Student: The target is a cation efflux protein cytoplasmic domain-containing protein from Neoheterodontei, with this sequence: MIVGHTATSEFISKITWLCIDHHKKIQKVDTVRAFHFGNNFLVEVDIVLPPDMTLREAHDIAEPLQQKIESQPEVERAFVHIDYEFNHHPNTEHKRV

The starting binder is a nanobody, numbered sequentially along its chain: EVQLVESGGGVVQPGGSLRLSCAASGFTSSDYIMYWYRQAAGIERELIASITSDGTTQYVDSVKGRFTISRDNSENTMYLQMNSLRAEDTGLYYCARADIEYDDDGGYVAKFFYYWGQGTLVTVSS

Backbone model:
């Protein structure tokens, strides 16, 4: 099957921490994508922000975060996507029939 | 069903110590990150520490040197040892877990599925 380089759990964990630690309004990270680009990574992250945040606030959080991720020695480029938390796990209605 | 249960909260004097526990049960993923968060009244929940499934730890600056996160490998229990407690450490402490699911073909995409405990109260008062 396919044999290739994959991002290590250590690298994924480091990126996740950078995101959550970056700003108190970042609630969690939904997805981290890391693709090899030569010896470095192209990184995409989806961060979750409060739904009532203005576009300007979200931009002022995301742009410095992108720069912080790009400053990591393993990272060639980073892209920060913004998502908003809606309950993905309704209380008890996840029971199967 | 998966479950996170915090324990060990209580009332302690400034300068004192507490050890929190988070018991995880029902989880099947071997790739995960576990977190401690805290929330003071009227404030958004804030991250304080994390530990990965391979044991890598991280701390926010305000707790470095005072708090230690650790894990019991055989029982899926995470701990937070809190020393030199201050009044501003008062709050509800939550355990959280992010299970990591990788794209089966590439291994380049990590999706995070979060689970939260109900919290244990820590009060630091003179």
């Amino acid at each position: 099957m396919i044999v290739g380089h994959t991002a290590t759990s250590e690298f994924i964990s480091k990126i996740t921490w950078l995101c959550i630690d970056h700003h108190k309004k970042i609630q969690k990270v939904d997805t981290v994508r890391a693709f090899h680009f030569g010896n470095n990574f192209l990184v995409e992250v989806d961060i979750v922000l409060p739904p009532d945040m203005t576009l300007r606030e979200a931009h002022d959080i995301a742009e410095p975060l992108q720069q912080k991720i790009e400053s990591q020695p393993e990272v060639e480029r980073a892209f920060v996507h913004i998502d908003y938390e809606f309950n993905h796990h309704p209380n008890t209605e996840h029971k199967r029939v | 069903e998966v479950q996170l249960v915090e324990s060990g909260g209580g009332v302690v004097q400034p300068g004192g110590s507490l050890r929190l526990s988070c018991a995880a049960s029902g989880f099947t993923s071997s790739d995960y990150i576990m977190y401690w968060y805290r929330q003071a009244a009227g404030i958004e929940r804030e991250l304080i520490a994390s530990i990965t499934s391979d044991g890598t730890t991280q701390y926010v600056d305000s707790v470095k040197g005072r708090f230690t996160i650790s894990r019991d490998n055989s029982e899926n229990t995470m701990y937070l040892q809190m020393n030199s407690l201050r009044a501003e450490d008062t709050g509800l402490y939550y355990c959280a877990r992010a299970d990591i699911e990788y794209d089966d073909d590439g291994g380049y995409v990590a999706k995070f599925f979060y689970y939260w405990g109900q919290g244990t109260l820590v009060t630091v008062s003179s």

Tutor: Every structure and binding effect we discuss is inferred by computation rather than measured.

Student: The first mutant has Y102->F and F112->Y in the binder's CDR3 loop. Y102 grazes target S9 and I12. F112 rests against target I12, T16 and the strand from V29 to V32, with a backbone hydrogen bond to D30. Is this a stronger binder or a weaker one?

Tutor: A stronger one, by prediction, so it becomes the working design. F102 has no lasting contact, while Y112 keeps the strand contacts, leaves I12 and hydrogen-bonds to target T16. The new hydroxyl may help, but the pose shifts and neither change is tested alone.

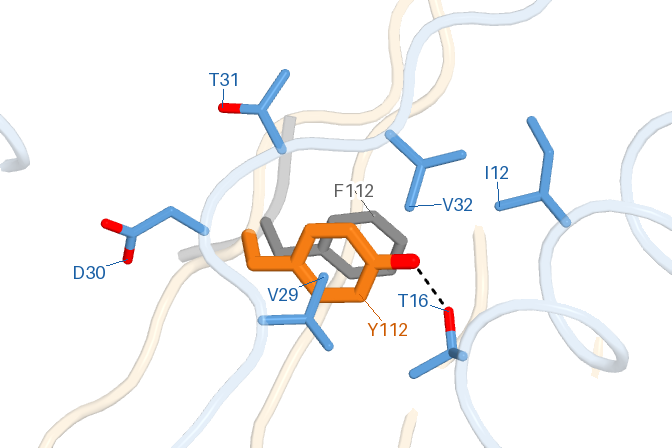
Binder F112->Y beside target I12, T16 and V29 to V32, with the old side chain gray, the new one orange and target residues blue. Only one of the repeated predictions is pictured each time, with dashes for its possible hydrogen bonds; the description keeps to bonds found in a majority of the models.

Student: Binder Q58, in CDR2, lies against target W17. Binder A110, in CDR3, touches target I12 and pairs backbones with V32. How do Q58->M and A110->V affect the thermodynamic favourability of binding?

Tutor: It is predicted to go down. M58 adds target K14 and V110 keeps alanine's contacts, but binder S50 loses a hydrogen bond to target W17. The new side chains may disturb their neighbours' fit.

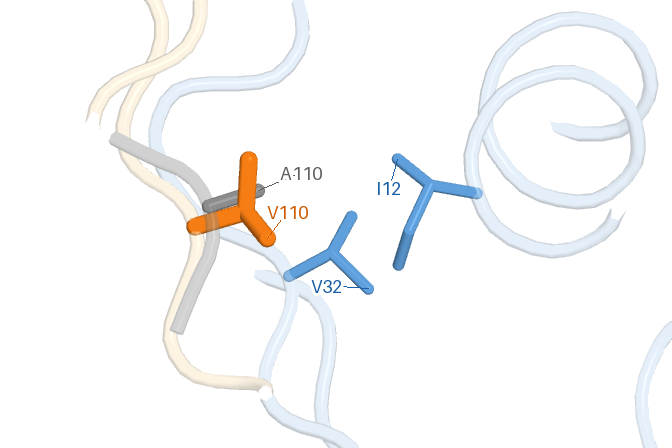
Binder A110->V with target I12 and V32.

Student: In CDR3, Y108 touches target T8, H36 and F41 and pairs backbones with A34, while binder F113 has no stable contact. Do Y108->V and F113->K make the binder stick better?

Tutor: No, predicted binding stays roughly where it was, so neither is kept. V108 retains the backbone bond and meets target I12 instead, and K113 stays free. An aromatic ring at 108 seems dispensable.

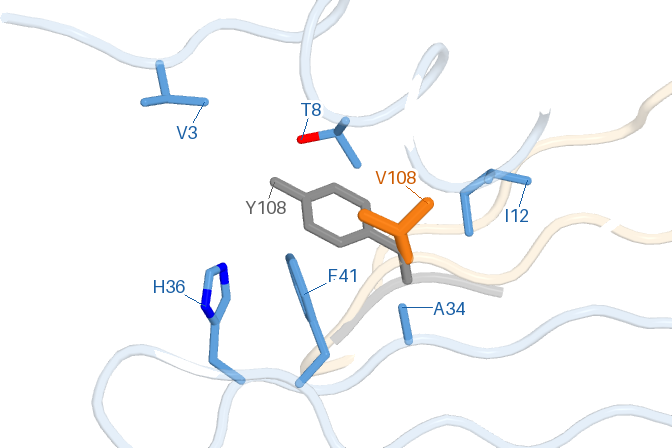
Binder Y108->V among target T8, I12, A34, H36 and F41.

Student: Next, Y108->V comes with Y112->L. Y108 has those same contacts, and Y112 bonds to target T16 and lies along V29 to V32. What does this do to affinity?

Tutor: It raises predicted affinity, and the working design now carries F102, V108 and L112. Both backbone bonds survive in a shifted pose. V108 touches target A7 and I12, L112 touches target T16, I20 and V29, and binder Q58 gains a hydrogen bond to the backbone of target S13.

Leucine may suit the largely nonpolar patch between helix and strand better than a ring does. The previous mutant points toward L112 as the cause, though its F113->K clouds the comparison.

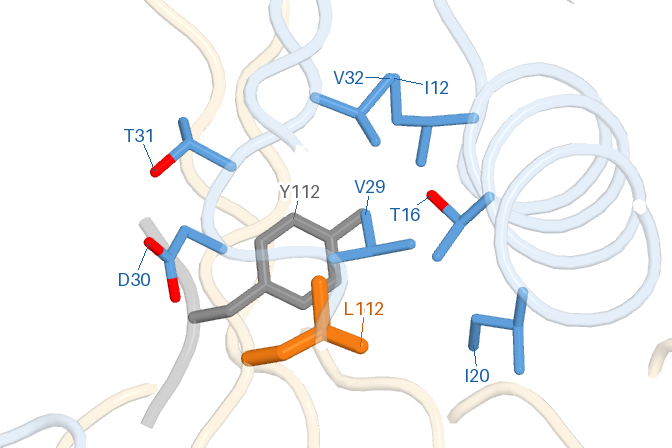
Binder Y112->L with target I12, T16, I20 and V29 to V32.

Student: In CDR3, G106 skims target A7, H36 and F41, and binder A110 now has only its backbone bond to target V32. Is the mutant with G106->Y and A110->W stronger or weaker?

Tutor: Much weaker, as modelled. Y106 finds no steady partner, while W110 keeps the bond and reaches target T8 and I12. The binder shifts, and its F102 and V108 lose target A7, perhaps to accommodate the added bulk.

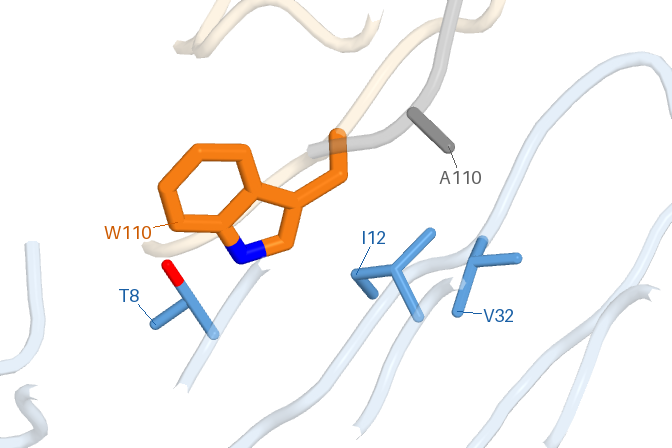
Binder A110->W near target T8, I12 and V32, with the old binder laid onto the new pose.

Student: What happens to the favourability of binding with D105->S and G106->L? Both CDR3 residues brush target H36, and the glycine also brushes A7 and F41.

Tutor: It falls sharply in the prediction. S105 makes no lasting contact, L106 only grazes target F35, and binder I100 loses target S9. These positions touch so little that their role may be to shape the loop.

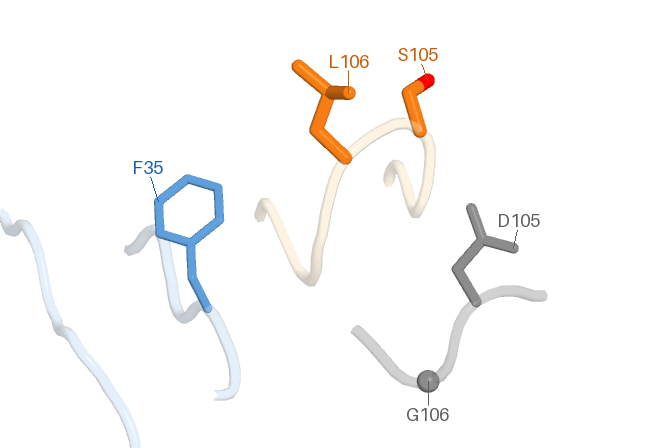
Binder G106->L and D105->S near target F35, with the old binder laid onto the new pose.

Student: Binder Q58 bonds to target S13 and touches W17, while binder L112 sits against target T16, I20 and V29. Do Q58->L and L112->G improve sticking?

Tutor: No, predicted binding is far worse, and no reliable pose emerges from which to read contacts. Glycine removes the nonpolar side chain at 112, and leucine cannot make glutamine's hydrogen bond. Either could matter.

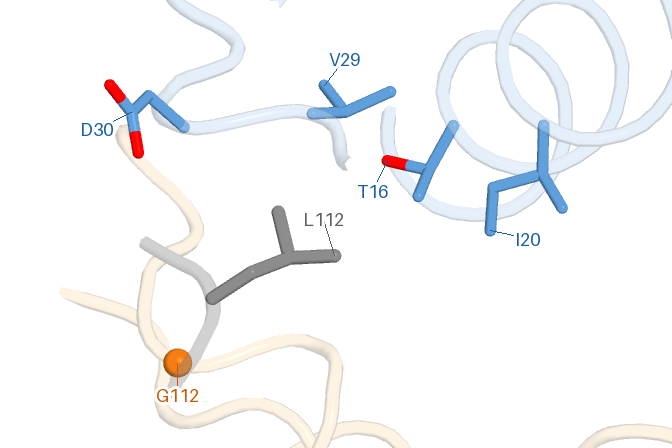
Binder L112->G with target T16, I20, V29 and D30.

Student: Binder G106 and G107 both lightly touch the target around A7 and H36. What do G106->Q and G107->M do to affinity?

Tutor: They lower the computed affinity. Neither new side chain settles on the target, and binder V108 loses target I12 as the pose moves. Glycine allows backbone angles that other residues resist, which could explain why the mutants replacing G106 suffer.

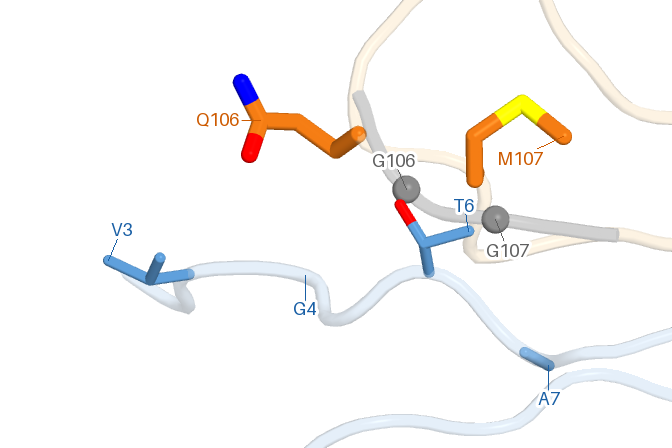
Binder G107->M and G106->Q near target V3, G4, T6 and A7, with the old binder laid onto the new pose.

Student: Binder Q58 contacts target S13 and W17, and binder V108 contacts target A7, I12 and A34. Do Q58->Y and V108->I give a stronger or a weaker binder?

Tutor: A weaker one is predicted. Y58 lies against target K14 and W17 without the S13 bond. I108 holds target A34 but gives up A7 and I12. Either loss could be responsible.

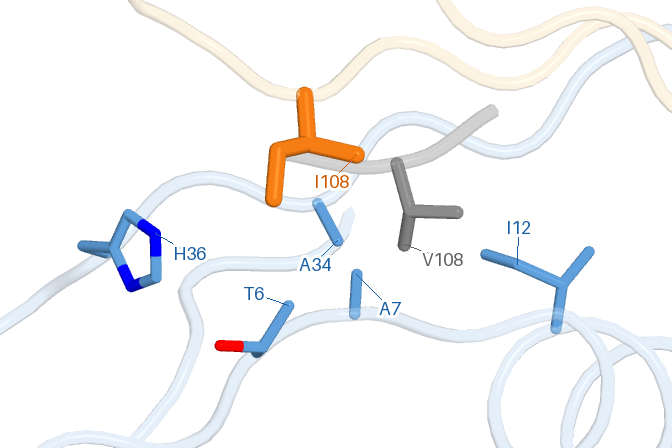
Binder V108->I among target T6, A7, I12, A34 and H36.

Student: Binder A110 pairs with target V32. Y114, in CDR3, rests on target K28 and V29 and hydrogen-bonds to the V29 backbone. How does favourability respond to A110->V and Y114->D?

Tutor: It drops steeply in the model. V110 keeps its bond and adds target I12, but D114 merely grazes target K95. Aspartate is probably too short and polar to replace tyrosine against the strand.

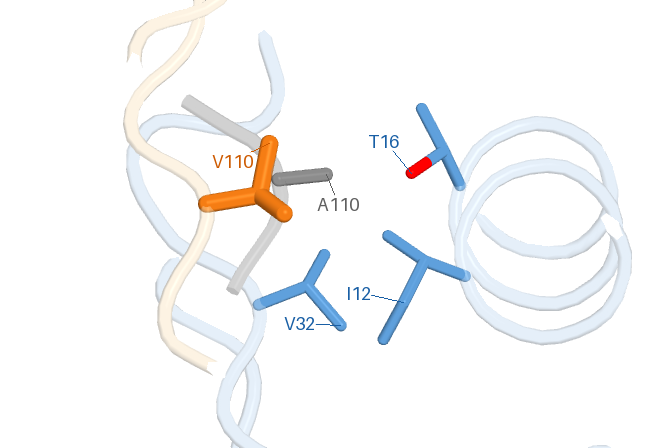
Binder A110->V with target I12, T16 and V32.

Student: Does the binder stick better with Y114->V and Y115->I? Y114 holds target K28 and V29, while its CDR3 neighbour hardly reaches target N91.

Tutor: No, binding is expected to be far worse, and the binder cannot be placed with confidence. Y114 has more contacts to lose, making it the likelier cause, though Y115 might support the loop.

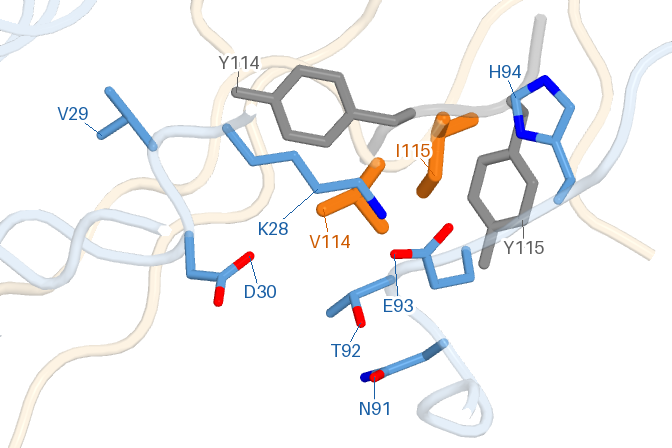
Binder Y114->V and Y115->I near target K28 to D30 and N91 to H94, with the mutant laid onto the earlier pose.

Student: Binder S50, in CDR2, touches target W17, and binder V108 meets target A7, I12 and A34. What do S50->R and V108->I do to affinity?

Tutor: They greatly lower predicted affinity. R50 stays on W17, while I108 keeps its backbone bond but moves to target T8 and F41. Binder Q58 loses its bond to target S13. The long arginine may push the binder out of position.

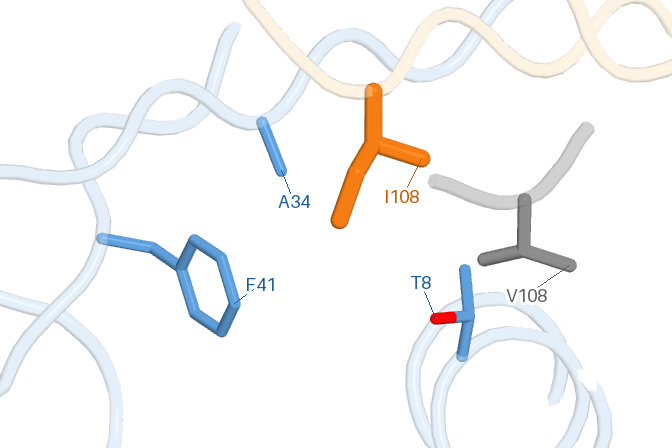
Binder V108->I near target T8, A34 and F41, with the old binder laid onto the new pose.

Student: Is the binder stronger or weaker with A110->L and Y114->F? The old residues bond to the target backbone at V32 and V29, respectively.

Tutor: Far weaker, by prediction. Both bonds vanish as the pose shifts: L110 just brushes target T31 and R33, and F114 moves to target I20. Phenylalanine lacks tyrosine's hydroxyl, so a ring alone may be insufficient, but leucine's bulk could also displace the loop.

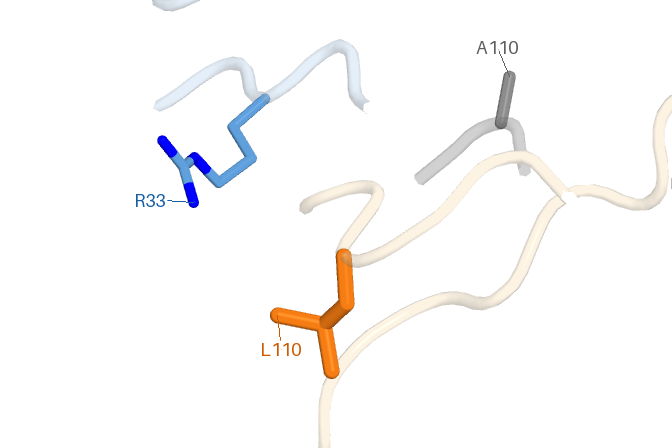
Binder A110->L near target R33, with the old binder laid onto the new pose.

Student: How do Q58->S and Y114->S affect favourability? Binder Q58 holds target S13 and W17, and binder Y114 holds target K28 and V29.

Tutor: It goes down a long way, as computed. S58 still touches W17 without bonding to S13, and S114 only skims target H94 and K95. Serine can form hydrogen bonds, but probably lacks the reach at either position.

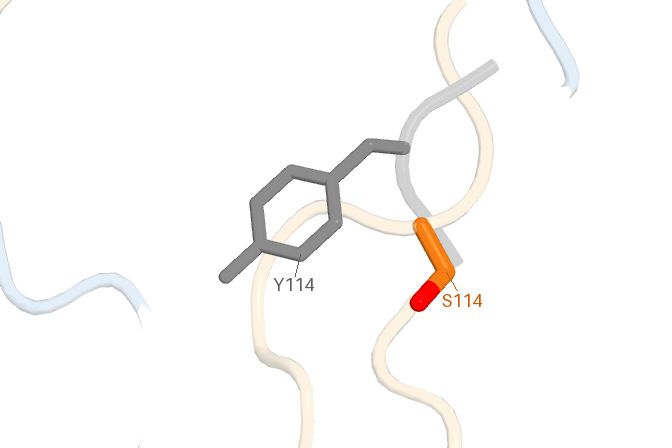
Binder Y114->S, with the old binder laid onto the new pose and no target residue close enough to draw.

Student: In CDR3, I100 lies against target S9 and I12, and A110 pairs backbones with target V32. Do I100->V and A110->P make the binder stick better?

Tutor: No, modelled binding is much worse, with no trustworthy pose. Proline has no backbone NH to donate and fits poorly in strands, so it may break the pairing. The shorter valine could contribute too.

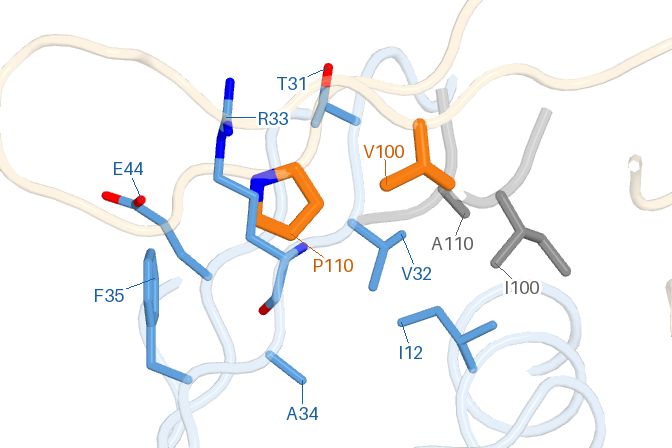
Binder A110->P and I100->V near target I12, T31 to F35 and E44, with the mutant laid onto the earlier pose.

Student: Binder F113 has no lasting partner, while Y114 rests on target K28 and bonds to V29. What do F113->Q and Y114->S do to affinity?

Tutor: They cut expected affinity sharply. Q113 takes up a bond to the backbone of target V29, but S114 comes away from the target. A bond from the neighbouring position apparently cannot make up for losing tyrosine.

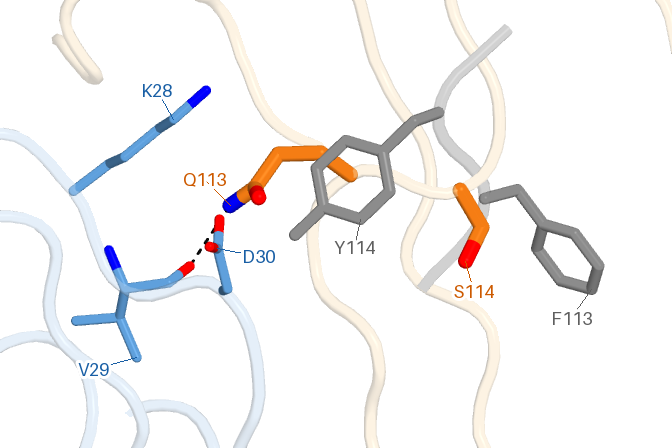
Binder Y114->S and F113->Q near target K28, V29 and D30, with the old binder laid onto the new pose.

Student: Binder D54, in CDR2, grazes target S9 and E10, and binder A110 pairs with target V32. Do D54->N and A110->H give a stronger binder or a weaker one?

Tutor: A weaker one, in the model. Yet N54 hydrogen-bonds to target T6 and E10, and H110 keeps its pairing and adds target I12. Losses elsewhere, including binder Q58's bond to target S13, may outweigh those gains.

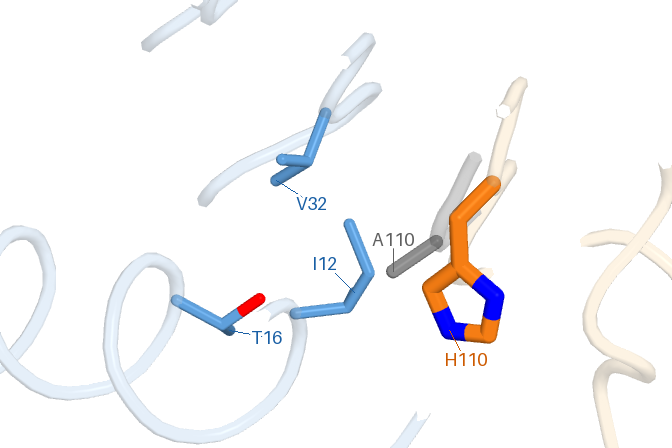
Binder A110->H with target I12, T16 and V32.

Student: How is favourability affected by D54->G and Q58->Y? Binder D54 skims target S9 and E10, and binder Q58 bonds to target S13 and touches W17.

Tutor: It is predicted to fall. G54 just brushes E10, and Y58 lies against S13 and W17 without the hydrogen bond. That loss may matter more than removing a negative charge near target E10.

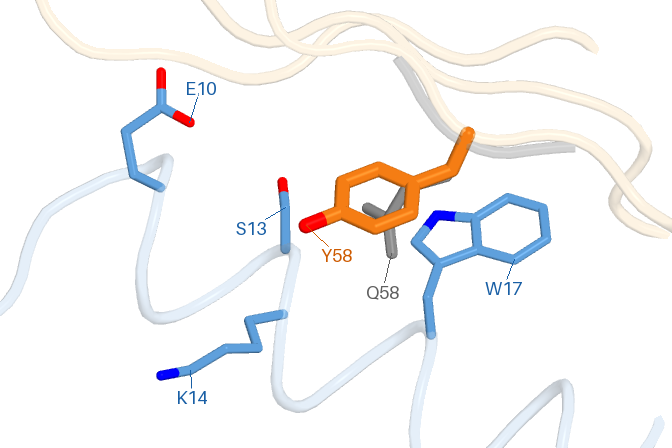
Binder Q58->Y near target E10, S13, K14 and W17, with the old binder laid onto the new pose.

Student: Which design is best overall?

Tutor: The working design from the fourth mutant, which is predicted to bind far better than the start and has a confidently modelled interface. It carries Y102->F, Y108->V and F112->L: EVQLVESGGGVVQPGGSLRLSCAASGFTSSDYIMYWYRQAAGIERELIASITSDGTTQYVDSVKGRFTISRDNSENTMYLQMNSLRAEDTGLYYCARADIEFDDDGGVVAKLFYYWGQGTLVTVSS

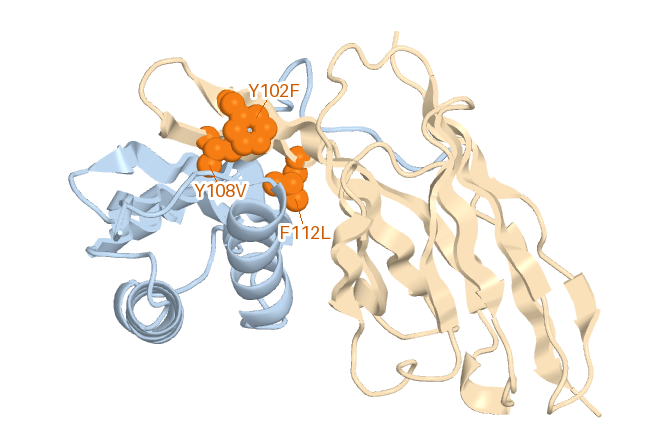
The whole final complex, target pale blue and binder pale orange, with side chains that differ from the start as orange spheres.

Student: What does this target want from a binder?

Tutor: The predictions favour a CDR3 that runs along the target's strand, with binder positions 108, 110 and 112 pairing backbones with target A34, V32 and D30. They favour a compact valine at 108, a small alanine at 110 and a nonpolar leucine at 112, against target T16, I20 and V29. Tyrosine at 114 both covers target K28 and V29 and bonds to the backbone there.

On the target's helix, they favour binder Q58 bonding to S13, binder L47, S50 and V60 around W17, and binder I100 against S9 and I12, with binder F102 on nearby target A7 and T8.

They disfavour bulk or proline at binder 110, glycine at 112, isoleucine at 108, arginine at 50, and replacing Q58, G106 or Y114. Every mutant carries two changes, so these preferences for single positions remain inferences.